Editing a minibinder against a Fibrobacter phosphinothricin acetyltransferase

The starting design was a 63-residue minibinder that laid one strand alongside a strand of its target, a phosphinothricin acetyltransferase from an unclassified Fibrobacter. All structures and binding outcomes here were predicted by computation, and none was measured.

Target sequence: MINIRSAKIEDASALLAIYKPYVENTAITFEYDVPTVEEFAGRIQKTLEKFPYLVIERIADADGAKANADSNCAAREPACEILGYCYAGVFKPRAAYNHCVETSIYIKMGEHGKGYGRALYSALERELKNHGILNAYACIASPKIEVPRLDKSSQKFHEKLGYTLVGTFHDCGYKFGEWFNMIWMEKMLGEHL

Starting design: MSEAMKKLIEQAKKNAEILRKFLGLEKPEDLILKPTDFTDPDFQLFRNRVKGTDDFSYIVIPA

Structure prediction before any mutation:
């Protein structure tokens, strides 16, 4: 079964294992160095003080997990596997922006195209709306020409979820000896009465 | 209630039982299951709460 819950500090190692290949092998994040587990746990803790941090996980049925173990397969399904995560944070620090957030999402490599990202953001946006958030913003690395390290899949994903392009920052990101753009996309979660 | 929604609720109850056992909760009523107003062609979300706490989750059911 597929479950979405709040992240725990104890999730840091599993979430970092999802994040690490994005840092090392892609320009989807402009971070250069993989954080330590302790640093990543601190990021989770700080976010949870004010914002939702959600994980999507596969929970095996006890009978189903037993059957897979008996298959004598080299890879066994665990009782629980984290498939991705998302969180919200500060858009801009001034109080005038307090109805806005920036959102971020990472799906475990090999688990894309299964609806997990859409389910995660749907749950996140519901939690954000219940806390009086009206504007969600996504900061997305954007290629000038699609390359293996960066394509337009994140932009297309956000478009399907009802985000619209606000603007493009040109040649603002440098990674792997290449220059990348950054785009902002927005979604309105409620009415501005 | 539609036949499609009855099937989704039945699936959500089966998945809630898996989750309850995984969490080590003794009684079915210890995990409170409610449908959400979320509508999507591909899946439905059911909000769960551990009885007597603020602990929550969303069960994802393919449509």
């Amino acid at each position: 079964m597929i479950n979405i819950r709040s992240a725990k500090i104890e999730d840091a190692s599993a979430l970092l294992a999802i994040y690490k290949p994005y840092v090392e092998n892609t320009a989807i994040t402009f971070e250069y160095d993989v954080p330590t587990v302790e640093e990543f746990a601190g990021r989770i803790q700080k976010t949870l003080e004010k914002f939702p941090y959600l994980v999507i996980e596969r929970i095996a049925d006890a009978d189903g997990a037993k059957a897979n173990a008996d298959s004598n397969c080299a890879a066994r399904e665990p009782a629980c596997e984290i498939l991705g995560y998302c969180y919200a944070g500060v858009f801009k620090p001034r109080a005038a922006y307090n109805h806005c957030v920036e959102t971020s999402i990472y799906i475990k490599m090999g688990e894309h195209g299964k609806g997990y990202g859409r389910a995660l953001y749907s749950a996140l946006e519901r939690e954000l709306k219940n806390h009086g958030i009206l504007n969600a913003y996504a900061c997305i690395a954007s290629p000038k020409i699609e390359v293996p390290r960066l394509d337009k899949s994140s932009q297309k994903f956000h478009e399907k979820l009802g985000y619209t392009l606000v603007g493009t920052f040109h040649d603002c990101g440098y990674k792997f000896g290449e220059w990348f753009n950054m785009i902002w996309m927005e979604k309105m979660l409620g009415e501005h009465l | 209630m539609s036949e499609a929604m009855k099937k989704l609720i039945e699936q959500a109850k089966k998945n809630a039982e898996i989750l309850r056992k995984f969490l080590g909760l003794e009684k079915p009523e210890d995990l409170i299951l409610k449908p959400t107003d979320f509508t999507d062609p591909d899946f439905q979300l059911f909000r769960n709460r551990v009885k007597g706490t603020d602990d929550f989750s969303y069960i994802v059911i393919p449509a």

The binder's Tyr58 and Val60 made backbone hydrogen bonds with the target's Ile4 and Ile2. The binder's first helix covered the target's Met1 and nearby residues, while a loop and the second strand lay against the target helix running through Arg118 and Glu127.

The first candidate changed asparagine 15 to aspartate, and predicted binding improved. Both side chains, in the binder's first helix, rested against the target's Met1, and the binder's Leu45 gained a contact with target Ala123. The negative charge may suit the target's nearby amino terminus, though no salt bridge appeared. This became the working design.

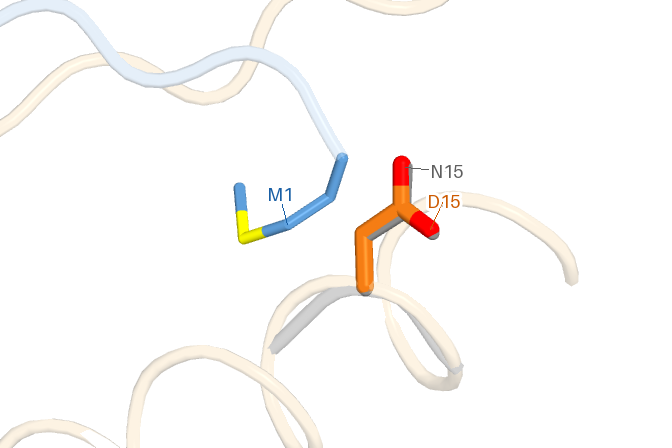
Asparagine 15 to aspartate beside the target's Met1, with the old side chain gray, the new one orange and target residues blue. In every panel, a dashed line is a polar contact in that particular model; the text counts only contacts that most of the models share.

Changing leucine 45 to valine gave a large predicted loss. From the second strand, leucine had reached the target's Ser122 and Ala123; valine kept no stable contact. The binder's Arg47 also lost its salt bridge to target Glu127, although binder Asp40 added a contact with target Arg118. Valine was probably too short to reach these small helix residues, and leucine stayed.

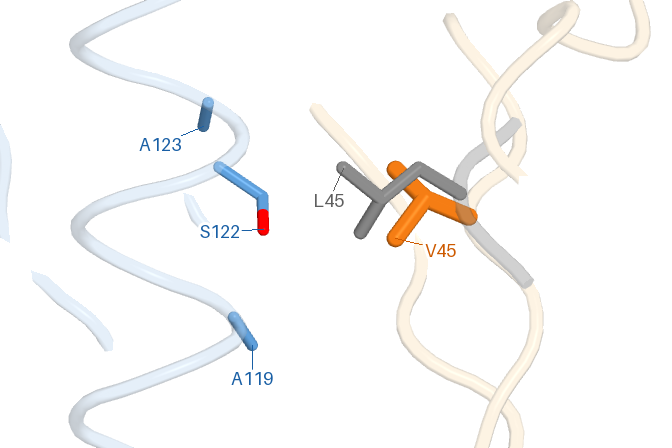
Leucine 45 to valine, with the target's Ala119, Ser122 and Ala123.

With serine 57 changed to valine, the binder was much less likely to bind, by the model. This third-strand serine had hydrogen-bonded to the target's Asn3 and touched Arg5. Valine touched both but could not make the bond, and the binder's Leu19, Phe22 and Ile59 each lost a contact. A branched, nonpolar group apparently fitted this polar spot poorly, so serine was retained.

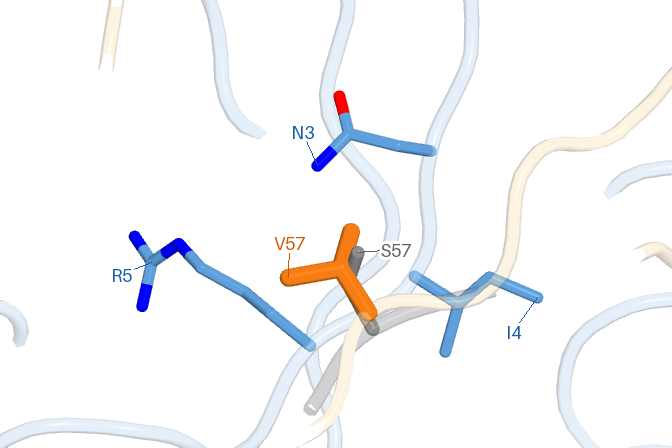
Serine 57 to valine, with the target's Asn3, Ile4 and Arg5.

The edit of phenylalanine 38 to serine brought a predicted gain. The ring, in a binder loop, had leaned on the target's Ser122, whereas serine only grazed Ser122 and Arg126. Less contact does not itself explain a gain, but a bulky hydrophobic group may have been unhelpful on this polar surface. The edit joined the working design.

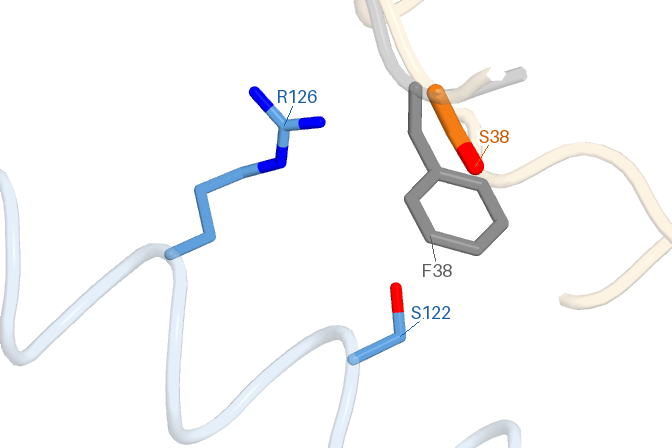
Phenylalanine 38 to serine, with the target's Ser122 and Arg126.

Changing asparagine 48 to serine was predicted to stabilize the complex. Neither residue, on the second strand, made lasting contact with the target, and the binder's Phe56 lost its contact with target Leu54. The contacts do not explain the gain. Ser48 was carried forward.

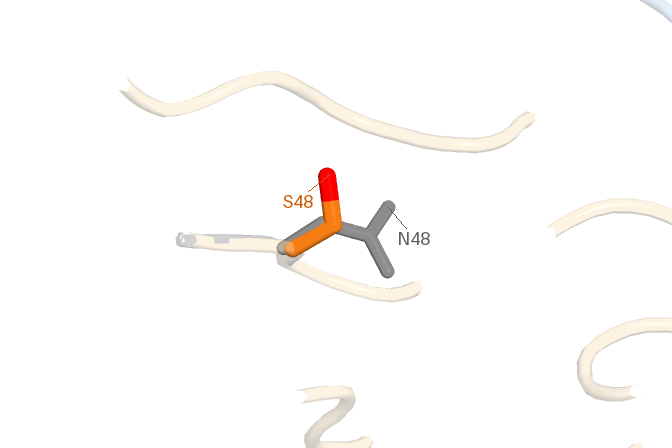
Asparagine 48 to serine, with no target residue close enough to draw.

For phenylalanine 56 to histidine, predicted binding was essentially unchanged. On the third strand, phenylalanine had lain against the target's Glu127. Histidine hydrogen-bonded to that glutamate, while the binder's Arg47 lost its salt bridge to it. One polar interaction may have replaced another, and the working design kept Phe56.

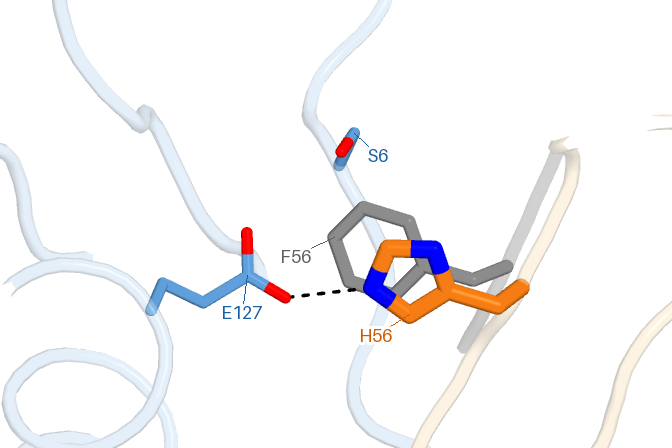
Phenylalanine 56 to histidine, with the target's Ser6 and Glu127.

Shortening isoleucine 18 to valine made no clear difference to predicted binding. Both residues reached from the first helix to the target's Met1 and Asp61, suggesting that the extra carbon was dispensable. Isoleucine remained.

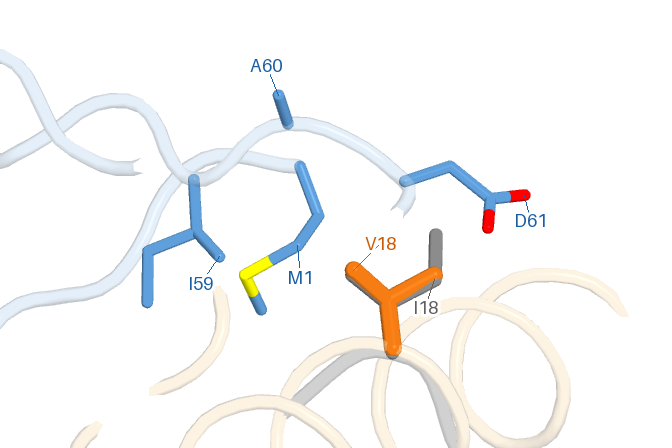
Isoleucine 18 to valine, with the target's Met1, Ile59, Ala60 and Asp61.

The candidate changing phenylalanine 43 to arginine was predicted to destabilize the complex greatly. The second-strand ring had covered the target's Arg118, Ala119 and Ser122. Arginine held none of these contacts, and the binder's Asp42 lost a contact with Arg118. Removing a flat, nonpolar surface and putting positive charge near a target arginine probably both hurt. The edit was dropped.

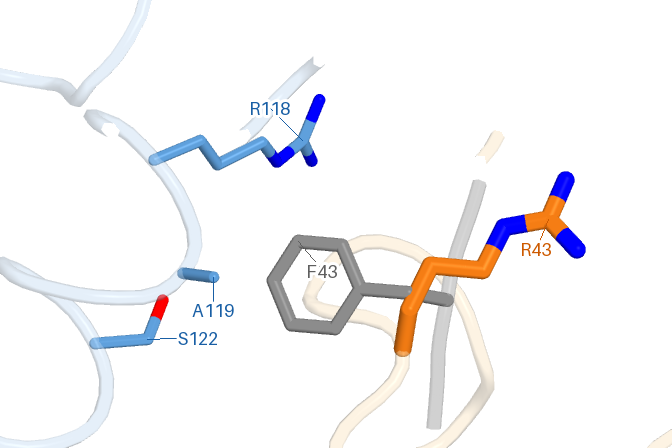
Phenylalanine 43 to arginine, with the target's Arg118, Ala119 and Ser122.

After arginine 47 was changed to histidine, the design was about as likely to bind, by the model. The second-strand arginine had formed a salt bridge with the target's Glu127, and the shorter histidine made no persistent contact. That bridge seemed to contribute little, perhaps because water competes for such charges. Arg47 stayed.

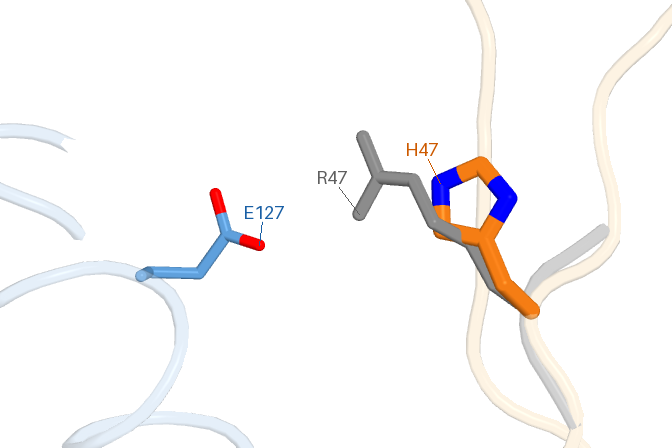
Arginine 47 to histidine, with the target's Glu127.

Changing serine 38 to alanine left predicted binding about level. In the loop, serine had brushed the target's Ser122 and Arg126, and alanine brushed only Ser122. The hydroxyl appeared unnecessary, but the working design kept it.

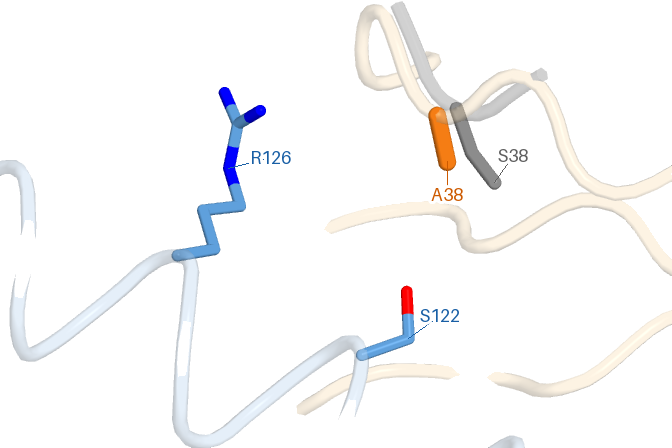
Serine 38 to alanine, with the target's Ser122 and Arg126.

The edit of phenylalanine 56 to tyrosine produced neither a predicted gain nor a loss. Tyrosine gave up the ring's contact with the target's Glu127, and the binder's Arg47 again lost its bridge there. Together with the histidine result, this suggested that little depended on this position. Tyrosine was not adopted.

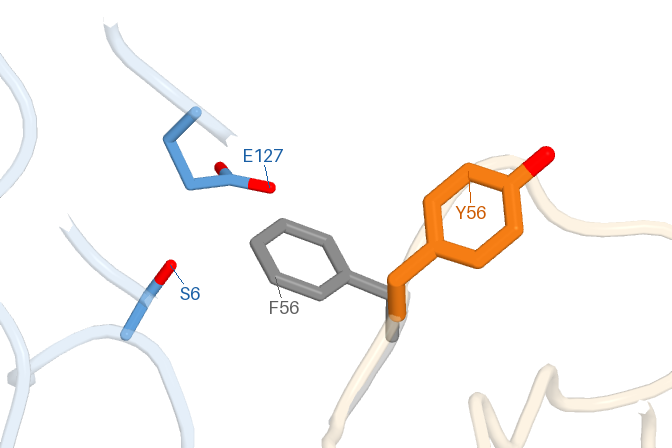
Phenylalanine 56 to tyrosine, with the target's Ser6 and Glu127.

Lengthening aspartate 40 to glutamate had little effect on predicted binding. The loop aspartate had formed a salt bridge with the target's Arg118; glutamate merely lay against it, and the binder's Asp42 lost a contact with the same arginine. Keeping negative charge nearby may have been enough. Aspartate was retained.

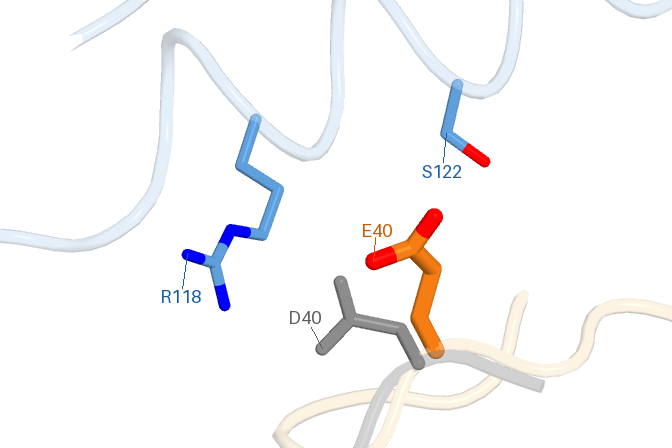
Aspartate 40 to glutamate, with the target's Arg118 and Ser122.

When phenylalanine 43 was changed to tryptophan, predicted binding was reduced. The larger ring still met the target's Arg118 and Ala119 but no longer Ser122. The binder's Asp42 lost a contact with target Arg118, and Arg47 its bridge to target Glu127. Since tryptophan cost less than arginine had, the patch seemed to favor an aromatic ring, preferably a compact one. Phe43 stayed.

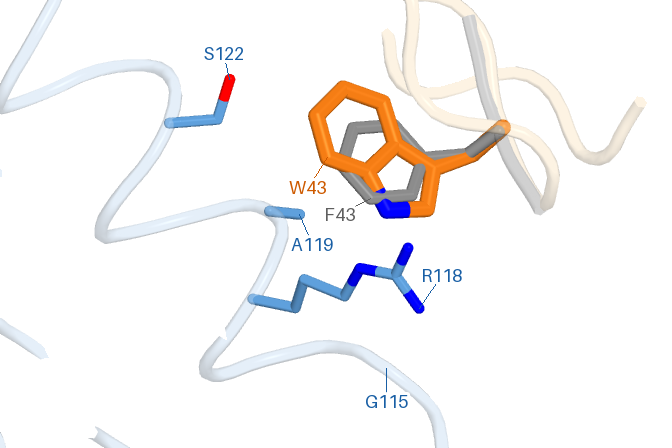
Phenylalanine 43 to tryptophan, with the target's Gly115, Arg118, Ala119 and Ser122.

Changing leucine 8 to lysine left the predicted stability of the complex much the same. Neither side chain engaged the target from this part of the first helix, and a salt bridge between the binder's Lys21 and target Asp63 disappeared without evident cost. The edit was not kept.

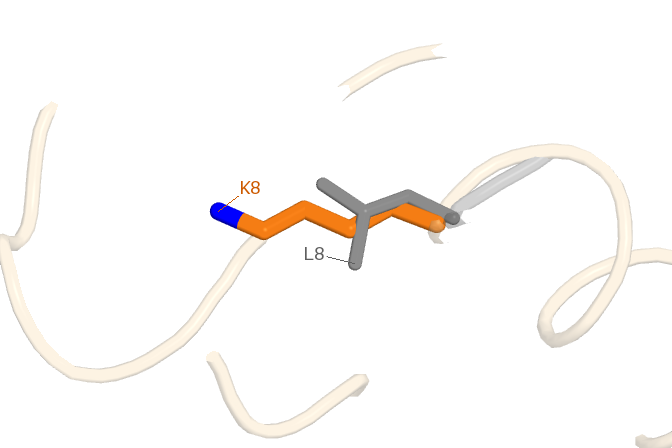
Leucine 8 to lysine, with no target residue close enough to draw.

With serine 38 changed to glycine, predicted binding was roughly unchanged. The loop residue's faint contacts with the target's Ser122 and Arg126 vanished. The binder's Ile18 gained a contact with target Ile59, while binder Asp42 lost one with target Arg118, and binder Arg47 and Tyr58 lost their polar bonds to target Glu127. All the small residues tried here thus fared alike, and serine remained.

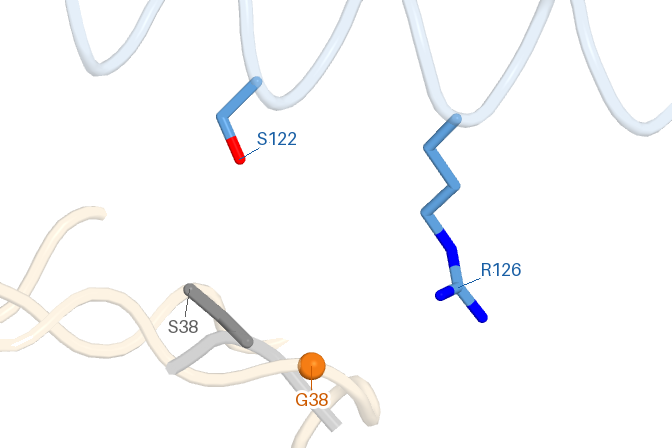
Serine 38 to glycine, with the target's Ser122 and Arg126.

The best design overall carried asparagine 15 to aspartate, phenylalanine 38 to serine and asparagine 48 to serine. It was predicted to bind far better than the start, with a confidently modelled interface.

Final design: MSEAMKKLIEQAKKDAEILRKFLGLEKPEDLILKPTDSTDPDFQLFRSRVKGTDDFSYIVIPA

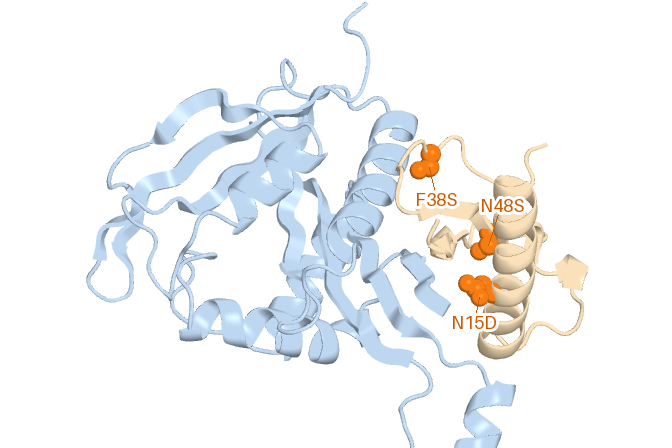
The final complex, with the target pale blue, the binder pale orange and the side chains that differ from the start as orange spheres.

For this target, the predictions favor phenylalanine at binder position 43 and leucine at 45, covering the target helix from Arg118 to Ala123, and a small hydrogen-bonding serine at 57 facing target Asn3. The backbone pairing through binder Tyr58 and Val60 persisted, though neither was edited. The predictions also favor aspartate at 15, a small residue at 38 and, for unclear reasons, serine at 48. Binder positions 8, 18, 40, 47 and 56 tolerated the edits tried, and the salt bridges that broke seemed individually dispensable. They argue against positive charge or a larger ring at 43, a shorter side chain at 45, a branched nonpolar one at 57 and a bulky ring at 38.